The target is a bacterial N-acetyltransferase domain-containing protein.

Target sequence: MSDIEIRRATADDIPAIVAMLADDPLGARRESPDDPAPYLAAFERLDRDPQQRLVVAVRNGRTVGTLQLTVIPGLSRRGATRSIVEGVRIHSEERGGGLGTQLIEWAVEESRREGCALVQLTSDATRIDAHRFYERLGFEASHVGFKLPLI

Starting minibinder: GKKVKIRVWPAKDLEFYDLDYDEFEKVGEFKNEDYEIEVFQDKEDPNVYIVQVYDKDGDLLLVILFEDEDYSLSVDEIIELTLEIIKEYQ

Predicted structure:
Amino acid sequence: MSDIEIRRATADDIPAIVAMLADDPLGARRESPDDPAPYLAAFERLDRDPQQRLVVAVRNGRTVGTLQLTVIPGLSRRGATRSIVEGVRIHSEERGGGLGTQLIEWAVEESRREGCALVQLTSDATRIDAHRFYERLGFEASHVGFKLPLI
Amino acid sequence: GKKVKIRVWPAKDLEFYDLDYDEFEKVGEFKNEDYEIEVFQDKEDPNVYIVQVYDKDGDLLLVILFEDEDYSLSVDEIIELTLEIIKEYQ
């Protein structure tokens, strides 16, 4: 079993990342892998921001996973920093092999290295399986998320 | 014939994904001794359904995307197709 390398994404990784984002029940209709322009424009903004960590997991030169970690300095709680994990995806050929856990654990450790006091994420209220998965990893479902669509 | 596109994801492939159903509303459900099925329909594109299938213990088994190009399927027909799909994954 070859090792997994987790590193920051580059522009060359974007097609593989978008393919993974498109390979789920929602992404299959929301994402446009054949139209790279909006993704490359967004990547340019992400790449310039040191608080944004779009990463890939690479095995044998192939991009097999991704996540986005946002580090958020705060003023409250005596200046505590926190992080948010988003966009965790695994290449279909790697699913079921523990890479998802490995990516989340990497994000937790990276957050600790950045001095974060906590790591957070959100999950749709209907996703009981995801809630159980994250609870097994030590996350606590202690808050309700509110969203207001602006478009 | 009817034109419906169907894609299936086993739940083990999705458990850490941050899927967000904000654009959907629940339009149907079915439960028997073995399964619970919840049917969600896109609020703005009524030909699109997402279906969540749970086992008797409440664990998610499958997520299914239906794209009913002809606007020809009822919620009951979506459930019937789902039950057929479940047999292939059990």

All structures and changes in binding described here are predictions, not measurements.

The first variant carries the loop mutation L19A and ranks about the same as the starting design. The binder's L19 lies against target D24, P25, L26 and R127, whereas alanine touches target D124 and R127. Binder D18 also loses its bonds to target G87 and R89. The bulk of leucine appears dispensable, but removing it gains nothing, so the starting sequence remains the working design.

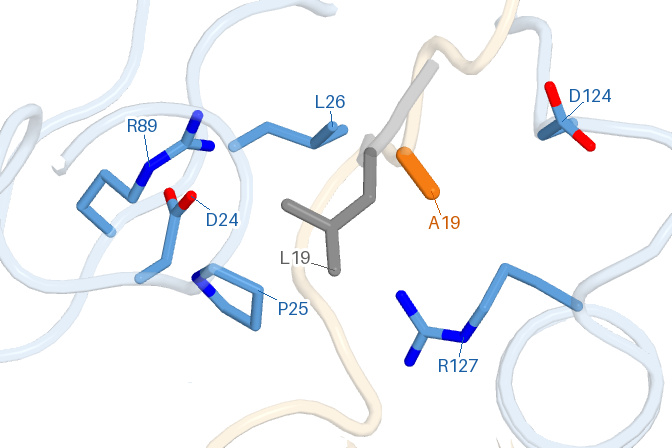
L19A with target D24, P25, L26, R89, D124 and R127, showing the old side chain in gray, the new one in orange and target residues in blue. Dashes in these pictures mark polar contacts in a single prediction; the text counts only contacts that most of the models share.

F24E, in the binder's second strand, is predicted to weaken binding. The phenylalanine rests against target L26, a pairing of two nonpolar side chains. The variant cannot be placed reliably on the target, so its contacts are unknown, but a charged carboxylate is plausibly a poor partner for leucine. F24 stays.

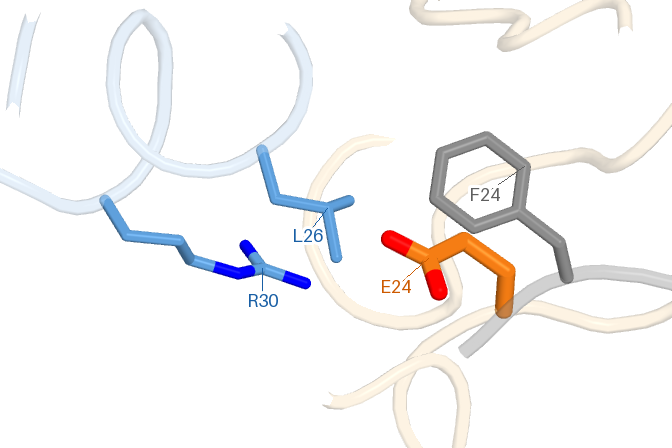
F24E with target L26 and R30.

The loop mutation Y17F leaves the ranking essentially unchanged. Tyrosine hydrogen-bonds to target R95 and the backbone of target I90. Phenylalanine, lacking the hydroxyl, gives up these bonds and settles against target D24, P25 and L26, while the backbone hydrogen bond to target R127 survives. Neighboring binder residues both gain and lose contacts. The new packing may offset the lost polar bonds, and the mutation is not kept.

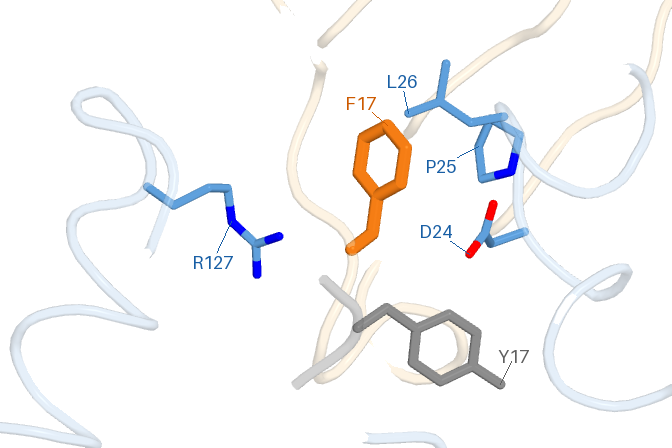
Y17F with target D24, P25, L26 and R127, the old binder superimposed on the new pose.

G58F, in another binder loop, underperforms in silico. The glycine makes a backbone hydrogen bond with target R132, and the variant yields no dependable arrangement for comparison. Glycine allows backbone conformations that other residues adopt poorly, so phenylalanine may strain the loop or simply lack room. G58 is retained.

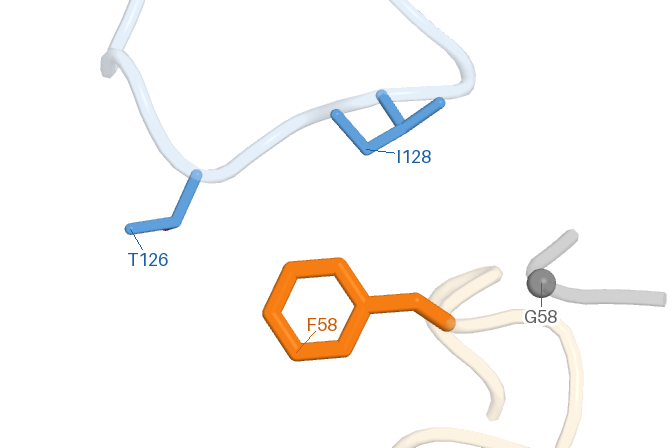
G58F with target T126 and I128.

With W9R, in the first strand, the design ranks far worse. Tryptophan spreads its broad ring over target D23, D24 and P25 and hydrogen-bonds to the backbone of that D23. Arginine might seem a good match for the aspartates, yet no reliable complex emerges. The site probably depends on a rigid, flat surface that a flexible charged chain cannot supply, and W9 stays.

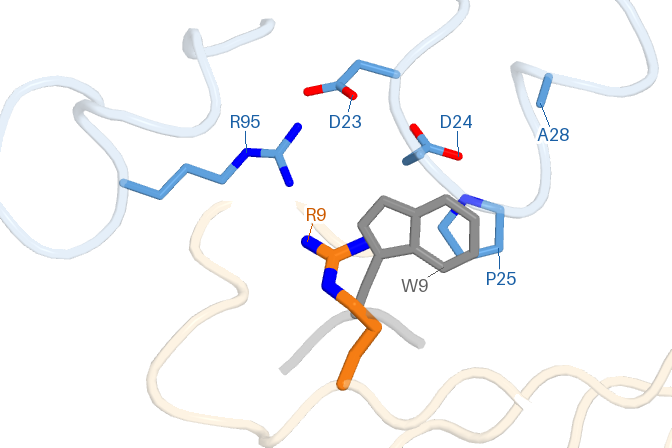
W9R with target D23, D24, P25, A28 and R95.

F40Y, in the third strand, is neither favored nor disfavored by the calculation. Phenylalanine sits against target T126, which tyrosine only grazes. Adding a hydroxyl and loosening this contact make little difference, suggesting a peripheral position. The working design keeps F40.

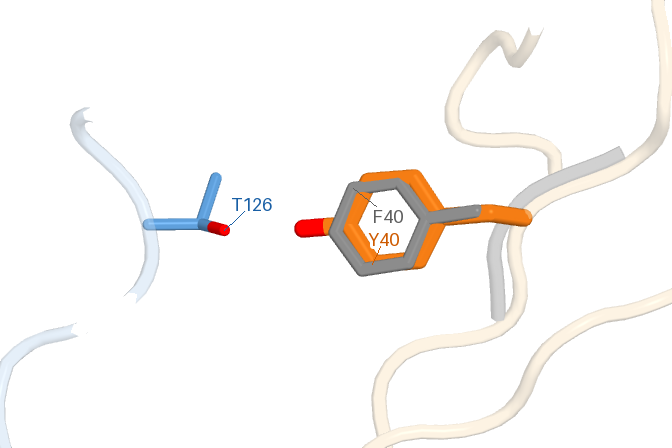
F40Y with target T126.

The Y54W variant, altered in the fourth strand, is expected to be a weaker binder. Tyrosine hydrogen-bonds to the backbone of target T126. Tryptophan is larger and carries its hydrogen-bond donor in a different place, so it may be unable to reproduce that bond, although the modelled complex is too uncertain to show this. The mutation is discarded.

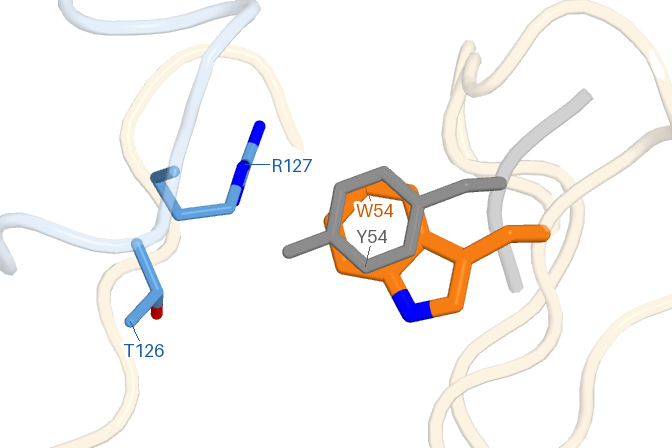
Y54W with target T126 and R127.

A11L, a loop mutation, ranks level with the working design. Alanine and leucine alike only brush target D129, so the added carbons find little to cover. Elsewhere, binder D13 gains a salt bridge to target R95, while binder E15 and F16 lose interactions with target F133, Y134 and R136. These changes may cancel, and A11 remains.

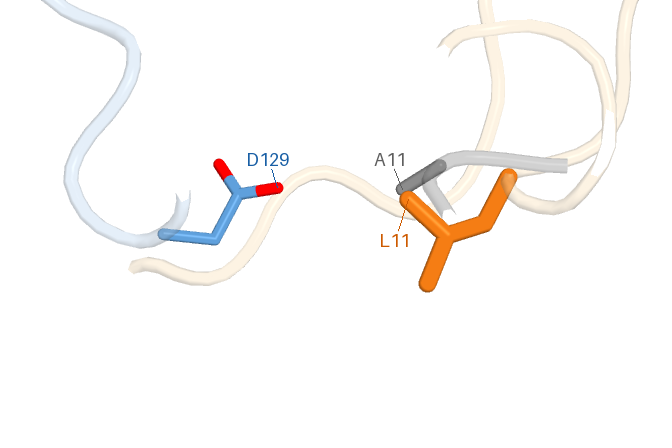
A11L with target D129.

The loop mutation D18N is predicted to strengthen binding. Aspartate forms a salt bridge with target R89 and a hydrogen bond to the backbone of target G87. With neutral asparagine the binder shifts, and the residue lies against target S123 and D124, hydrogen-bonding to the backbone of the latter. An amide can donate hydrogen bonds and should tolerate an acidic neighbor better than a carboxylate does.

The benefit may also come from the wider rearrangement. Binder D13 pairs with target R95, binder F16 reaches target I104, and binder Y17 meets target P25. Against this, binder E15 loses its hold on target F133 and R136, and F16 loses its backbone hydrogen bond to target Y134. D18N enters the working design.

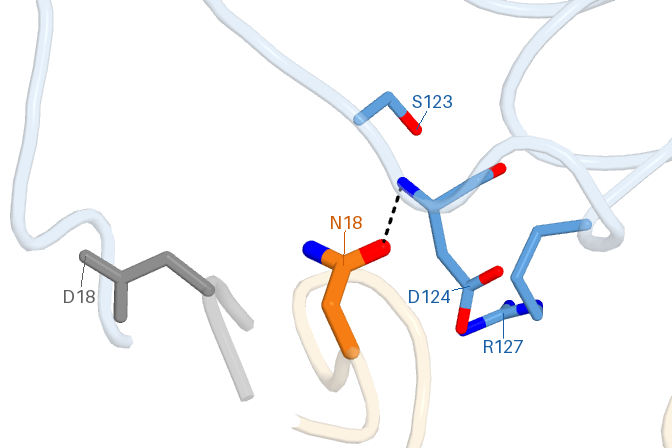
D18N with target S123, D124 and R127, the old binder superimposed on the new pose.

E15L, in the same loop, outperforms the new working design in silico. Since the shift, the glutamate only skims target G96, G100, R127 and F133. Leucine nestles against A130 and F133 on a target helix, and matching these nonpolar residues with a nonpolar side chain is the likely gain. The salt bridge from binder D20 to target K147 is lost, but E15L is carried forward alongside D18N.

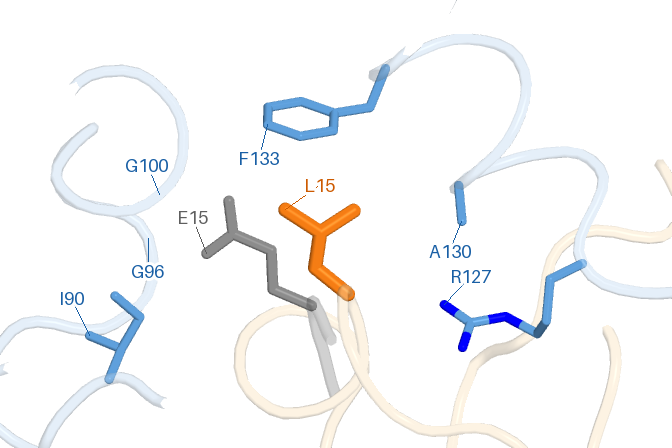
E15L with target I90, G96, G100, R127, A130 and F133.

D13Q, also in this loop, ranks worse. Aspartate both touches target R95 and forms a salt bridge with it. Glutamine stays in contact and has a backbone hydrogen bond to the arginine, but offers no opposite charge. That charge appears to matter, since even the return of the bridge between binder D20 and target K147 does not rescue the variant. D13 is kept.

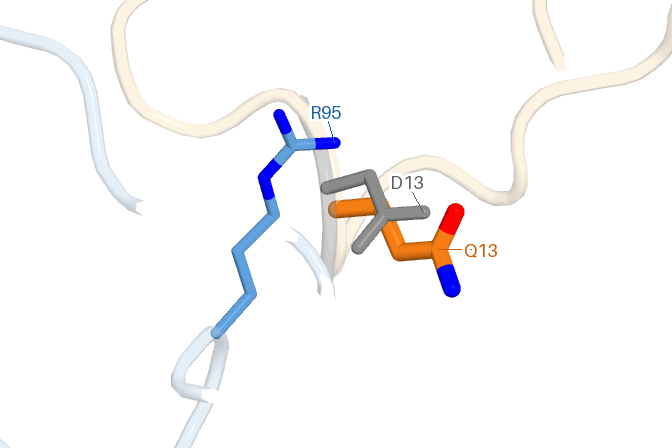
D13Q with target R95.

The charge reversal E67K, in the fifth strand, is disfavored by the calculation. Glutamate lies against target R29 in a salt bridge, whereas lysine finds no lasting contact with the target, as might be expected of two positive side chains. Binder D42 picks up a bridge to the same arginine, apparently without making up the loss. E67 stays.

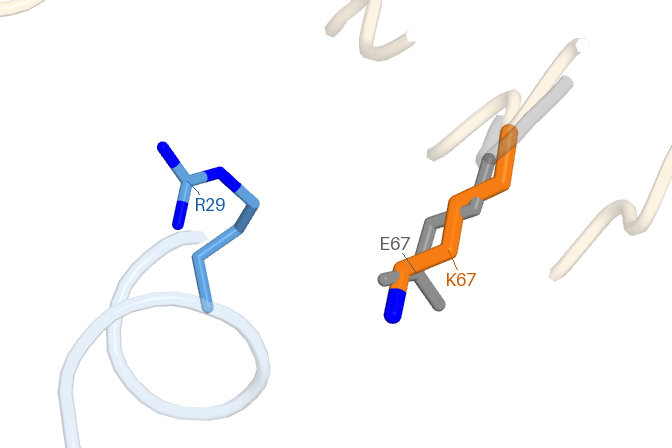
E67K with target R29.

The loop variant L19M is expected to be a stronger binder. In the working design, the contact at this position is now a backbone hydrogen bond to target D124, and methionine keeps it without adding another. The contacts therefore do not explain the gain. A flexible, unbranched chain may fit the loop more easily, though alanine brings no benefit in the starting design. L19M joins D18N and E15L.

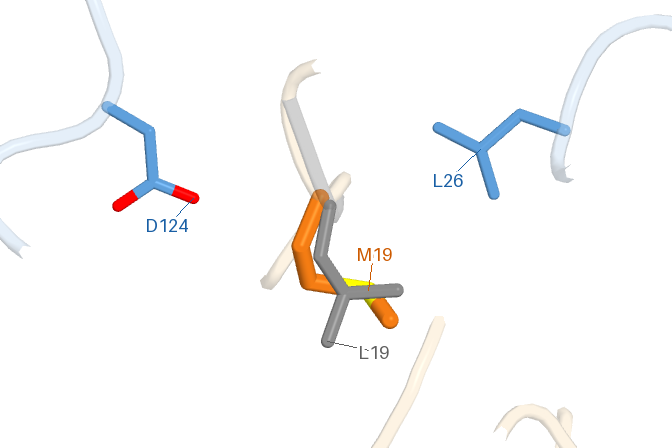
L19M with target L26 and D124.

Tried again with M19 in place, D13Q is once more predicted to weaken binding. The salt bridge to target R95 again gives way to a backbone hydrogen bond. This time binder I50 gains contact with target P25, and binder D59 loses its packing against target D129. Because the side effects differ while the outcome repeats, the missing charge pair is the likeliest cause, and aspartate remains.

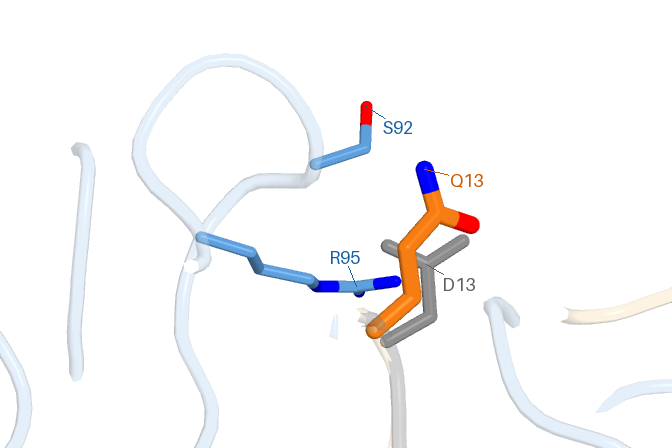
D13Q with target S92 and R95.

V48A, in the fourth strand, is favored by the calculation. Valine and alanine both contact target R29, but with the smaller residue, binder F24 also reaches this arginine and binder D42 forms a salt bridge with it. Binder D20 exchanges a bridge to target R30 for packing against target L26. Trimming two methyl groups may give R29 room to settle among its partners. The working design takes up V48A.

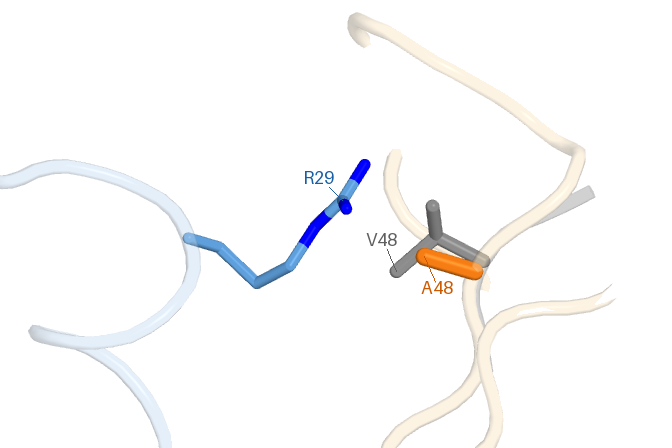
V48A with target R29.

The loop mutation Y17L underperforms in silico. Tyrosine now rests on target P25 and makes a backbone hydrogen bond to target R127. Leucine touches target D24, P25 and L26 but loses that bond. Some contacts appear elsewhere, while binder D20, Y21 and F24 lose packing. Since phenylalanine keeps the backbone bond and is tolerated in the starting design, an aromatic ring may help hold this loop in shape. Y17 is retained.

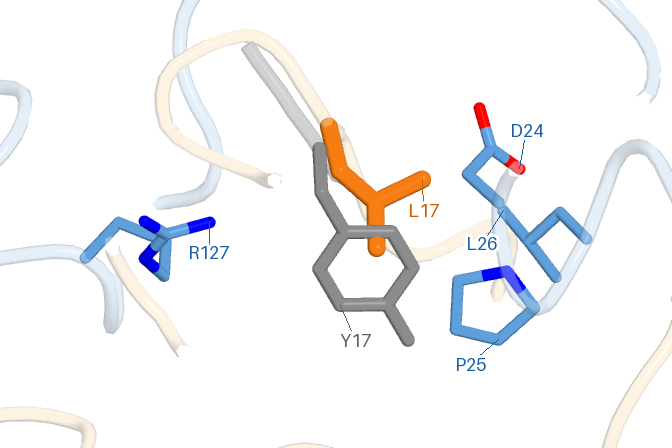
Y17L with target D24, P25, L26 and R127.

D45N, in the loop between the third and fourth strands, ranks worse. Aspartate forms a salt bridge with target R29, which asparagine scarcely reaches. Binder F24 also loses contact with R29, and target R30 trades its bridge with binder D42 for one with binder D20. Aspartate and asparagine are nearly the same size, which points to charge as the cause. The mutation is dropped.

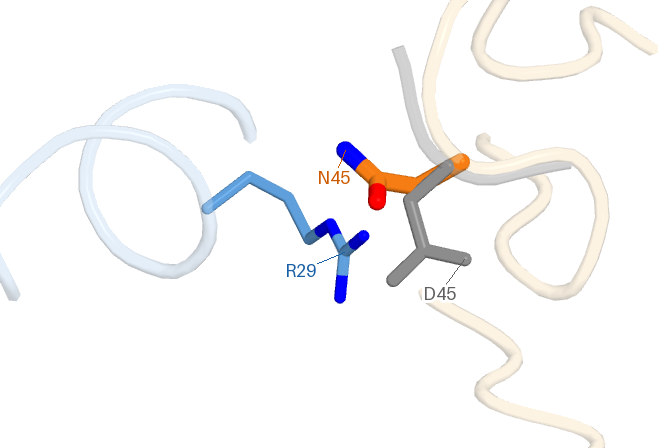
D45N with target R29.

The best design overall combines E15L, D18N, L19M and V48A. It ranks far better than the starting design, and its interface is predicted with confidence.

Final sequence: GKKVKIRVWPAKDLLFYNMDYDEFEKVGEFKNEDYEIEVFQDKEDPNAYIVQVYDKDGDLLLVILFEDEDYSLSVDEIIELTLEIIKEYQ

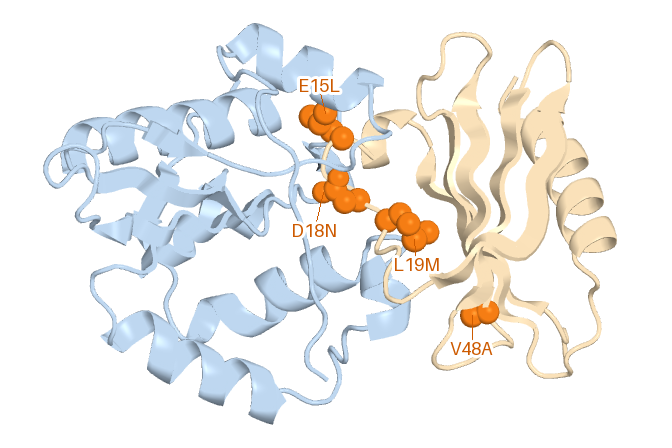
The final complex, with the target in pale blue, the binder in pale orange and the side chains changed by E15L, D18N, L19M and V48A as orange spheres.

The predictions favor a binder that covers the target's D23 to L26 segment with aromatic and nonpolar side chains. Binder W9 appears central, as its replacement by arginine causes the largest setback. Binder position 24 prefers phenylalanine to glutamate, and position 17 accepts tyrosine or phenylalanine but fares worse with leucine. Around target A130 and F133, the calculation prefers leucine to glutamate at binder position 15. Next to it, binder F16 sits among target V88, I90, I104, F133 and Y134, although no variant tests its contribution.

The target's R29 and R95 call for acidic partners: binder D45 and E67 for the former, and binder D13 for the latter. Alanine is preferred to valine at binder position 48, beside target R29. Near target D124, the favored binder residues are a neutral asparagine at 18 and, for less clear reasons, methionine at 19. The same change from aspartate to asparagine thus helps at 18 and hurts at 45, so each salt bridge has to be judged in its surroundings.

The changes to avoid, on these predictions, are charged replacements for binder W9 or F24, loss of the negative charge at 13, 45 or 67, loss of the ring at 17, and bulkier residues in place of Y54 or G58. Binder positions 11 and 40 are indifferent to the mutations tried.